Design review of a nanobody against a HicA family toxin

The target was a bacterial type II toxin-antitoxin system HicA family toxin, with this sequence: MSQIAKLLEKLKRKPTPSDIPFSDVDRLLRAYGFVQRQPAGGSSHFTYTHPELTDFILTIARHGGKVKKGYVRKTVEAIERVRELYGGDLE

The starting nanobody, numbered sequentially along the chain, was: EVQLVESGGGLVQTGDSLRLSCAASGSISSIDSMAWFRQAPGKQRELVARVIDDSERFYADFAKVRFTISRDTAKQTVYLQMSSLRPEDTAVYYCAVYDDRGDYWGQGTQVTVSS

Co-folded model of the target and the binder:
Amino acid sequence: MSQIAKLLEKLKRKPTPSDIPFSDVDRLLRAYGFVQRQPAGGSSHFTYTHPELTDFILTIARHGGKVKKGYVRKTVEAIERVRELYGGDLE
Amino acid sequence: EVQLVESGGGLVQTGDSLRLSCAASGSISSIDSMAWFRQAPGKQRELVARVIDDSERFYADFAKVRFTISRDTAKQTVYLQMSSLRPEDTAVYYCAVYDDRGDYWGQGTQVTVSS
């Protein structure tokens, strides 16, 4: 199993995990084409946009280098939205 | 440093096929995804196809039937097989690579489809 597939599977577990490293969330989002728009200069919140999702903004809070389960869930939902946009089929 | 080199573009006729190649070179530890985008004059850049890892593939609606994305992990190369080309496929085609450090873009290769 590749690193991105393993990472997405980890975030999709039930119950939704907490204490996910922010770097893992960022890597997963970037692999699916999300772009971080506002790197924090003291902010705990990071904004992501996607060129194929007009007017969509995803905000992820980082606390101690980790991401809480509410934001883990939002990350999974954003990725599934991209996958649904393209028909998301595995080949 | 990572460098991307696209090739395979050119002038073709309606109905022809082309295969675009994009080779990544330099210090890449792990490639998370690779994609093709295109941009026609006066239009916004749009996704053509993306492959996540070496398995999950996404295609724009215009590409789903006529184009196939693939990658050769050993050569760090992504391909776009384009068939049944139409004049509206005329654009500069860009390769993008995403690794654990960031994203990288090629210079683009021109594809021109005449009627």
């Amino acid at each position: 199993m590749s690193q991105i597939a393993k990472l997405l599977e980890k975030l999709k577990r039930k119950p939704t995990p907490s204490d996910i490293p922010f770097s893992d969330v960022d890597r997963l989002l970037r692999a699916y084409g999300f772009v971080q728009r506002q790197p924090a200069g003291g902010s705990s919140h990071f904004t992501y946009t996607h060129p194929e999702l007009t007017d969509f903004i995803l905000t992820i809070a980082r606390h101690g280098g980790k991401v809480k389960k509410g934001y883990v869930r939002k990350t999974v939902e954003a990725i599934e939205r991209v996958r649904e946009l393209y028909g998301g089929d595995l080949e | 440093e990572v460098q991307l080199v696209e090739s395979g573009g050119g002038l073709v006729q309606t109905g022809d096929s082309l295969r675009l190649s994009c080779a990544a070179s330099g210090s890449i530890s792990s490639i998370d995804s690779m994609a093709w985008f295109r941009q026609a004059p006066g239009k916004q850049r749009e996704l053509v196809a993306r492959v996540i890892d070496d398995s999950e593939r996404f295609y724009a609606d215009f590409a789903k039937v006529r184009f196939t994305i693939s990658r050769d992990t050993a050569k760090q190369t992504v391909y776009l097989q384009m068939s049944s080309l139409r004049p509206e496929d005329t654009a500069v085609y860009y390769c993008a690579v995403y690794d654990d450090r960031g994203d990288y873009w090629g210079q683009g290769t021109q594809v021109t489809v005449s009627s």

All structures and binding outcomes here were computed, not measured.

The first mutant, made on the starting design as template, was R50K in CDR2, where the arginine had only grazed target A31, Y32 and G33. Bearing this substitution, the binder was predicted to bind far less strongly, and no reliable pose emerged. Lysine kept the charge, so arginine's reach or flat guanidinium group may have mattered, though such light contacts did not explain the loss.

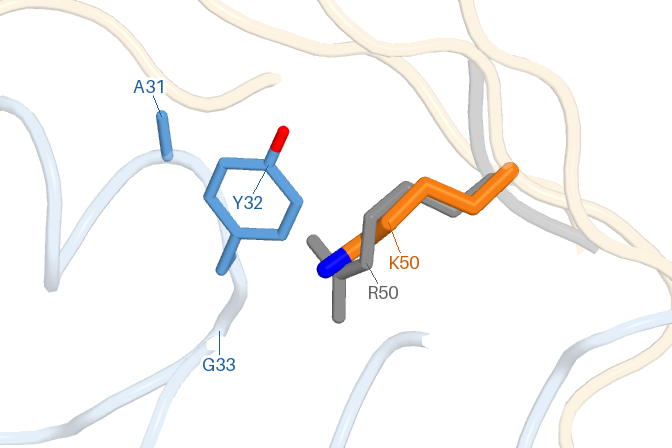
R50K beside target A31, Y32 and G33, with the old side chain gray, the new one orange and target residues blue. Only one of the repeated predictions is pictured each time, with dashes for its possible hydrogen bonds; only those that persist from model to model count as bonds in the text.

S30I replaced a CDR1 serine that brushed target Q3 and R27. The change was expected to leave binding about as it was, and was not kept. Isoleucine touched the same residues just as lightly, suggesting a peripheral position, while binder E56 gained packing against target R83.

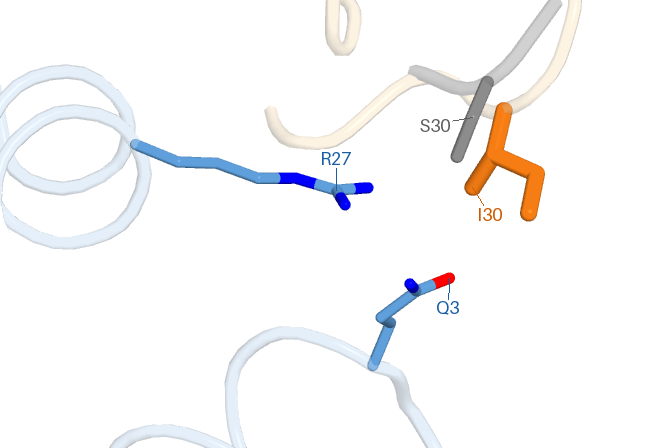
S30I with target Q3 and R27.

E56W, F58N and Y59V came together in CDR2. E56 had hydrogen-bonded to target Y32, formed a salt bridge with R83 and packed against L90; F58 had lain against target Y32, R83 and Y86; Y59 had skimmed that same Y86. The prediction was probably looser binding than the template's, with no dependable pose. Losing a charge pair and an aromatic surface could each have contributed.

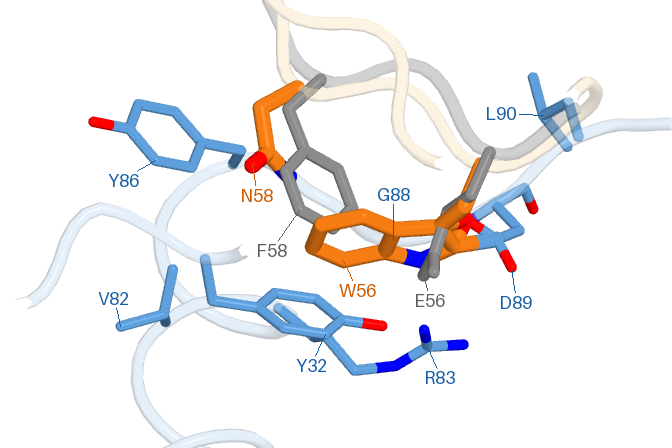
E56W and F58N amid target Y32, R83, Y86 and their neighbors.

F58L revisited the phenylalanine resting on target Y32, R83 and Y86, alongside Y98L in CDR3, whose tyrosine barely reached target R30. With both substitutions, the binder was predicted to bind more strongly, and it became the template. L58 retained target Y32 and Y86, and L98 packed against target R30 and A31. Binder Y59 gained a backbone hydrogen bond with target Y86, D53 bonded to the backbone of target Q3, and E56 packed on target R83. The leucines may have fitted the helical surface more closely, though neither was tested alone.

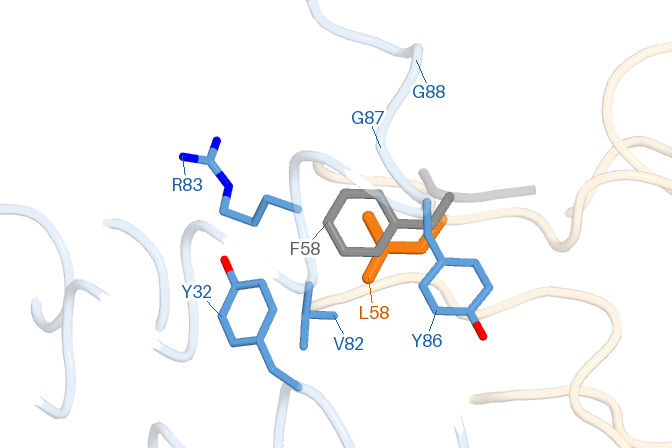
F58L near target Y32, R83 and Y86.

The next mutant combined S33I, E56Y and Y59V. In CDR1, S33 had packed on target A31 and hydrogen-bonded to its backbone; E56 had engaged target Y32 and R83, and Y59 the backbone of target Y86. These changes were expected to weaken binding greatly, and the model found no convincing pose. Removing both the serine hydroxyl and the glutamate charge was a plausible cause.

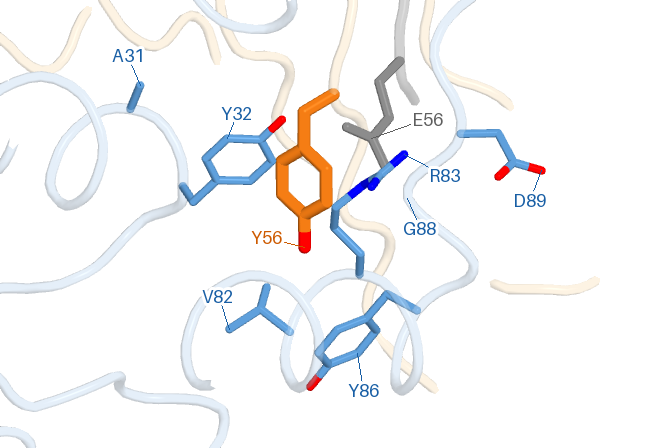
E56Y among target Y32, R83, Y86 and nearby residues.

S30I, at the light contact with target Q3 and R27, returned with D53G. In CDR2, D53 had packed on target S2 and I4 and hydrogen-bonded to S2 and the backbone of Q3, I4 and A5. The pair was modelled as probably tighter than the template, and both changes were carried forward. G53 merely brushed target S2, and binder S33 lost its bond to target A31, so the contacts did not explain the gain. Since S30I alone had been neutral, glycine was the likelier source, perhaps by letting the loop relax.

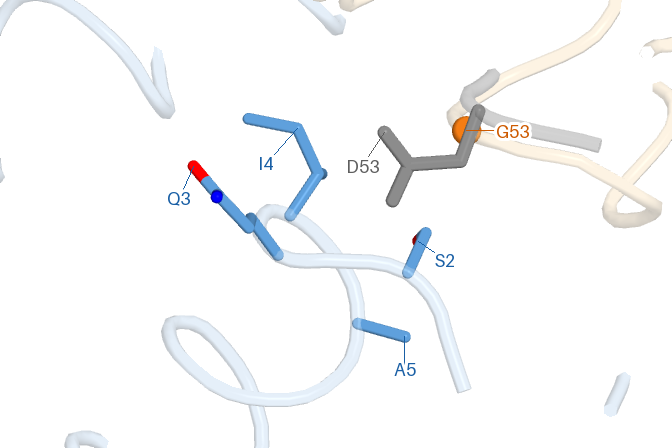
D53G beside target S2, Q3, I4 and A5.

G53S put a small side chain on that glycine, which had just reached target S2. Carrying it, the binder was predicted to bind far more weakly and had no trustworthy pose. Crowding alone seemed an unlikely reason, since the larger aspartate had been accommodated. The loop may have needed either glycine's flexibility or aspartate's hydrogen bonds.

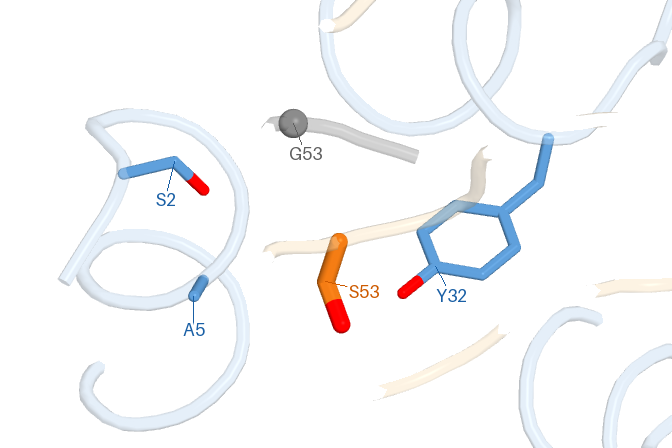
G53S laid onto the template's pose, with target S2, A5 and Y32.

D32P was paired with R50S. In CDR1, D32 had packed on target I4 and R27 and formed a salt bridge with R27, while R50 lightly touched target A31, Y32 and G33. The pair was expected to weaken binding sharply, and no pose was credible. Proline removed the charge and restricted the backbone, but replacing R50 had already been costly by itself.

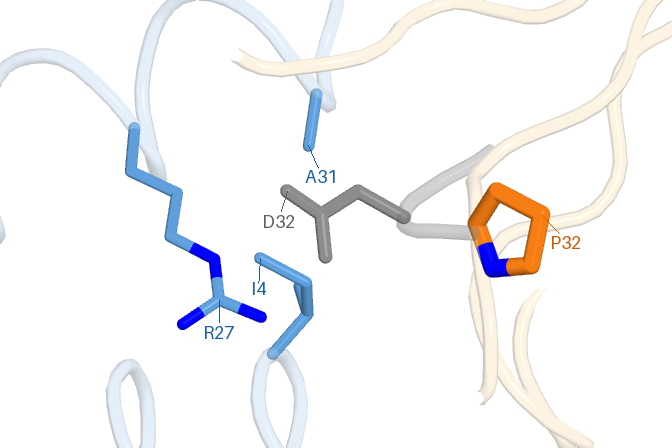
D32P laid onto the template's pose, with target I4, R27 and A31.

D32T and L58I altered the aspartate paired with target R27 and the leucine against target Y32 and Y86. The forecast was much looser binding than the template's, without a settled pose. Threonine could not form the salt bridge, and isoleucine's branch near the backbone may have fitted the tyrosines poorly; their effects could not be separated.

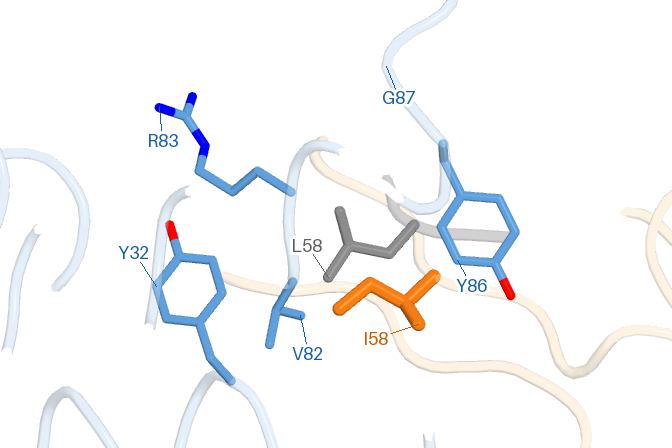
L58I near target Y32, R83 and Y86.

D32E lengthened the acid that met target I4 and R27, and L98M replaced the leucine on target R30 and A31. Bearing these substitutions, the binder was predicted to bind less strongly. Both new residues kept their predecessors' contacts, including the salt bridge. Binder S33 regained its bond to target A31, while binder R57 lost a backbone bond with target G88. The contacts gave no clear cause, though longer, more flexible side chains may have cost more to hold in place.

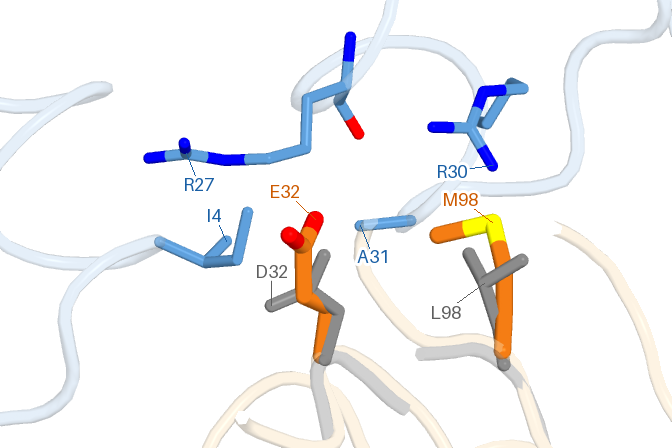
D32E and L98M with target I4, R27, R30 and A31.

S33D and R50N changed neighbors that both grazed target A31, with R50 also reaching target Y32 and G33. They were expected to weaken binding severely, and no reliable pose was found. Losing the arginine may have sufficed, and an aspartate near the backbone carbonyl of target A31 could have added repulsion.

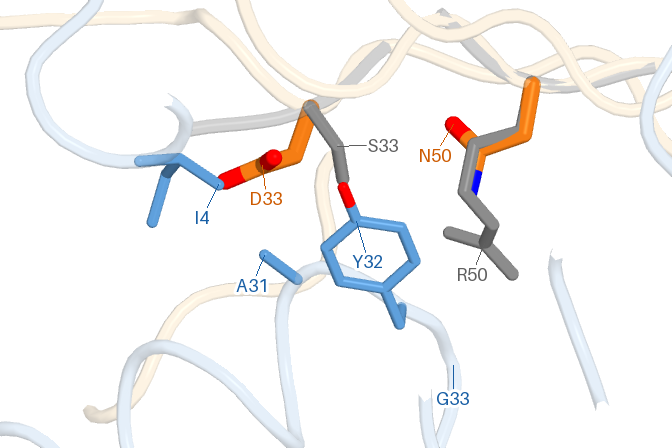
S33D and R50N laid onto the template's pose, with target I4, A31, Y32 and G33.

I52V trimmed a CDR2 isoleucine packed against target I4, A31 and Y32. It was modelled as probably tighter than the template and took its place. Valine gave up target I4 but held A31 and Y32, and binder S33 recovered its hydrogen bond to the backbone of target A31. The smaller hydrophobic side chain may have let the binder seat more closely.

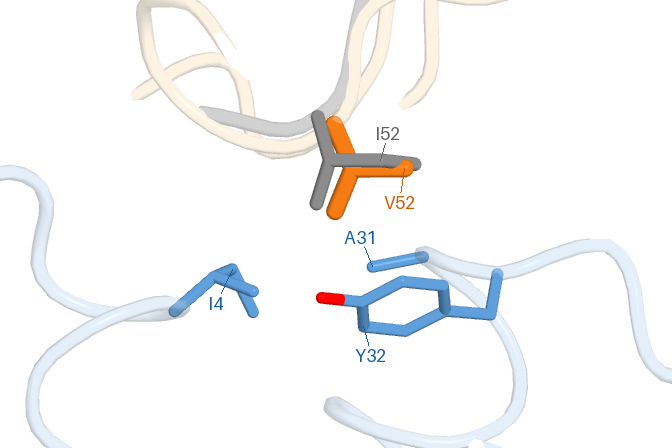
I52V with target I4, A31 and Y32.

D99A, R101S and G102R changed CDR3 residues that had no persistent target contact in the template. With these substitutions, the binder was predicted to bind more strongly, and all were kept. A99 still made no steady contact, S101 hydrogen-bonded through its backbone to target R30, and R102 brushed that arginine. Binder D103 gained a salt bridge with target R30, and framework L47 a backbone hydrogen bond to target E52. The loop apparently rearranged around the target arginine, though no single change could be credited.

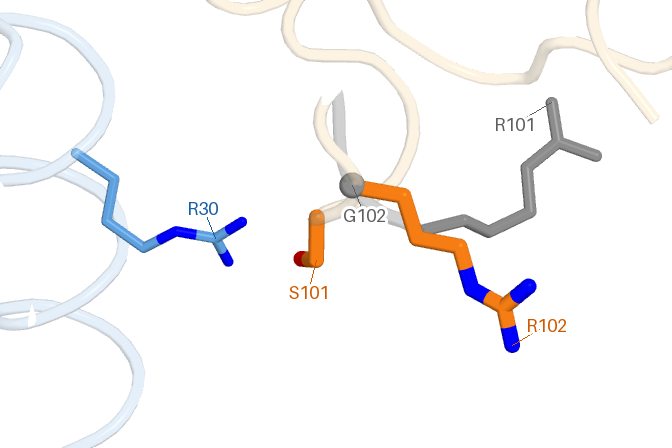
R101S and G102R beside target R30.

S33F, R50Q and L98E replaced the serine bonded to target A31, the arginine now packed on target Y32, and the leucine on target R30 and A31. Together they were expected to weaken binding greatly. The binder adopted a different pose, with F33 on target H45 and T59, Q50 hydrogen-bonded to target S43, and E98 bonded to and packed on target Y71. Added bulk and altered charge probably spoiled the original fit, and the new contacts did not compensate.

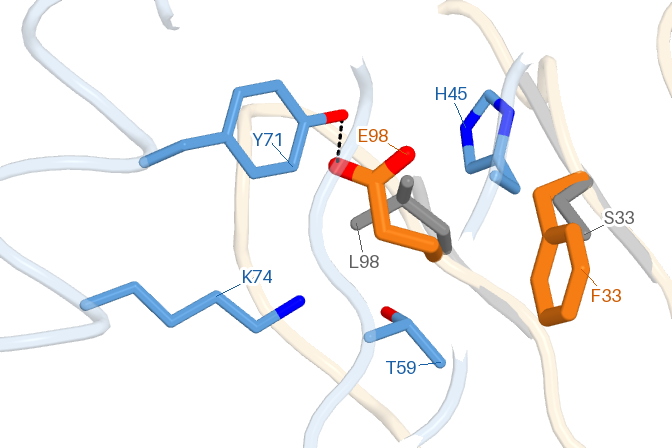
L98E and S33F with target H45, T59, Y71 and K74, the template laid onto the mutant's pose.

Y59F and R102K affected a tyrosine whose backbone bonded with target Y86 and an arginine that skimmed target R30. Predicted binding was about indistinguishable from the template's, which was retained. F59 kept the backbone bond and added packing on target G88, while K102 still touched target R30 only lightly. Neither the hydroxyl nor the guanidinium group appeared important.

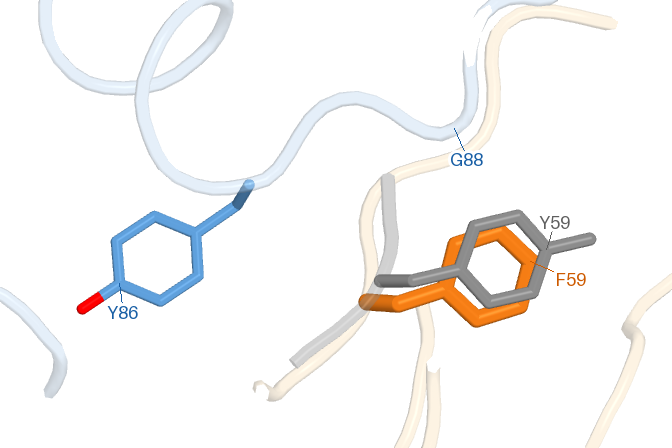
Y59F with target Y86 and G88.

D32E was tried with D103T, altering the aspartates that formed salt bridges with target R27 and R30, respectively. Bearing both, the binder was predicted to bind far less strongly. E32 kept its contacts, but T103 only grazed target R30, and binder D54 lost its packing on target S2. Removing the negative charge near target R30 may have compounded a cost from E32, which had also appeared in an earlier weaker mutant.

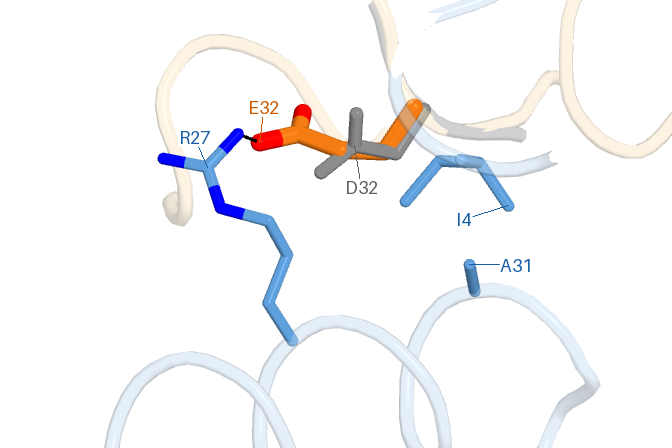
D32E with target I4, R27 and A31.

G53N, L58I and L98K changed the glycine near target S2 and I4, the leucine on target Y32 and Y86, and the leucine on target R30 and A31. The combination was expected to weaken binding drastically, and it yielded no dependable pose. Each change was suspect: the loop lost its glycine, the tyrosines met a differently branched side chain, and lysine brought positive charge toward a target arginine.

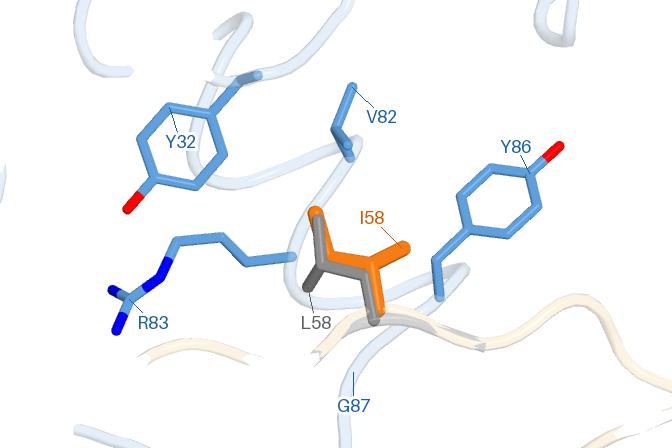
L58I laid onto the template's pose, near target Y32, R83 and Y86.

S101G and D103E both concerned target R30, which S101 held through its backbone and D103 through a salt bridge. The mutant was modelled as probably level with the template and was not adopted. G101 preserved the bond, which needed no side chain, while E103 made only glancing contact. The salt bridge itself thus seemed dispensable here, perhaps because a negative charge remained nearby.

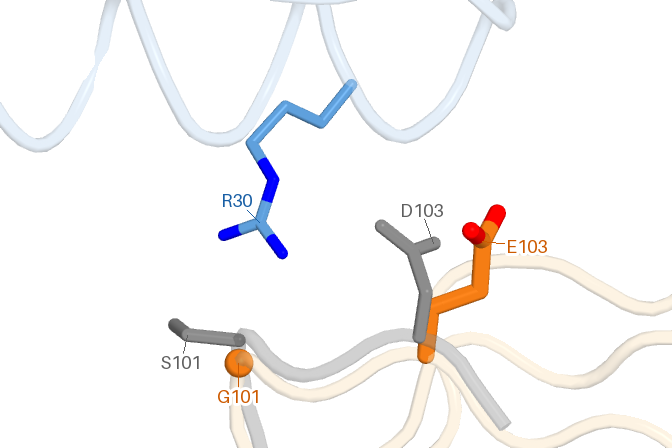
S101G and D103E beside target R30.

S33N, R50Y and L98S replaced the residues resting on target A31, on Y32, and on R30 and A31, respectively. With these substitutions, the binder was predicted to bind far more weakly. N33 kept the serine's contacts, and Y50 packed on target Y32 and hydrogen-bonded to its backbone and to target H50. However, S98 scarcely reached target R30, and binder L47, D54 and S101 lost their contacts with target E52, S2 and R30, respectively. The added hydrogen bonds apparently could not offset the lost packing and the absence of binder R50.

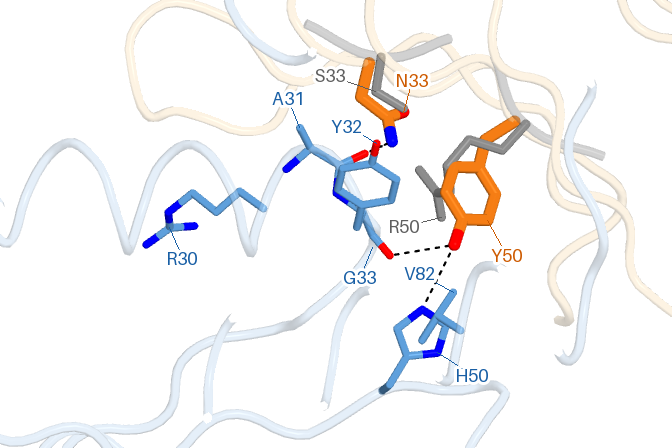
R50Y and S33N with target R30, A31, Y32, G33, H50 and V82.

The best design overall carried S30I, I52V, D53G, F58L, Y98L, D99A, R101S and G102R. It had a confidently modelled interface and was predicted to bind far more strongly than the starting nanobody. Its sequence was: EVQLVESGGGLVQTGDSLRLSCAASGSISIIDSMAWFRQAPGKQRELVARVVGDSERLYADFAKVRFTISRDTAKQTVYLQMSSLRPEDTAVYYCAVLADSRDYWGQGTQVTVSS

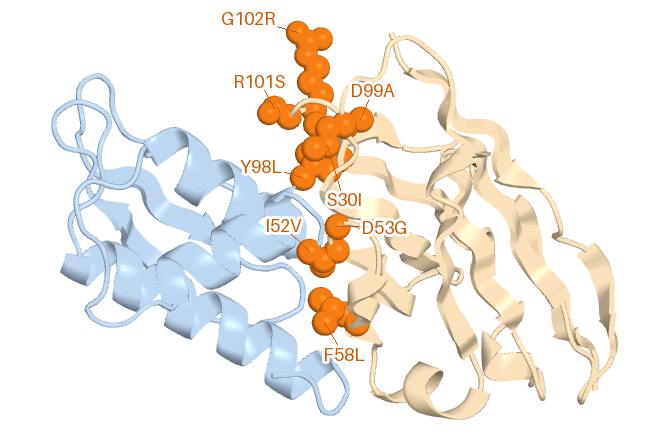
The final complex, with the target pale blue, the binder pale orange and side chains that differ from the start as orange spheres.

The predictions favored compact hydrophobic side chains against the target's helices: binder V52 on target A31 and Y32, L58 on target Y32 and Y86, and L98 on target R30 and A31. Around them, they favored acids facing the target's arginines, with binder D32 at target R27, E56 at target R83 and Y32, and aspartate or glutamate at binder 103 near target R30. They also favored a small hydrogen-bond donor at binder 33, glycine at 53 and arginine at 50, where every mutant with a replacement fared far worse. Binder 59 and 101 bonded through their backbones and tolerated the conservative changes tried, as did the peripheral 102, while 30 accepted serine or isoleucine.

The predictions argued against lysine at binder 50 and serine at 53, each tested alone. On evidence from combined changes only, they also disfavored replacing binder D32, even with glutamate, or S33, and putting aromatics at 56, isoleucine or asparagine at 58, polar or charged residues at 98, or threonine at 103.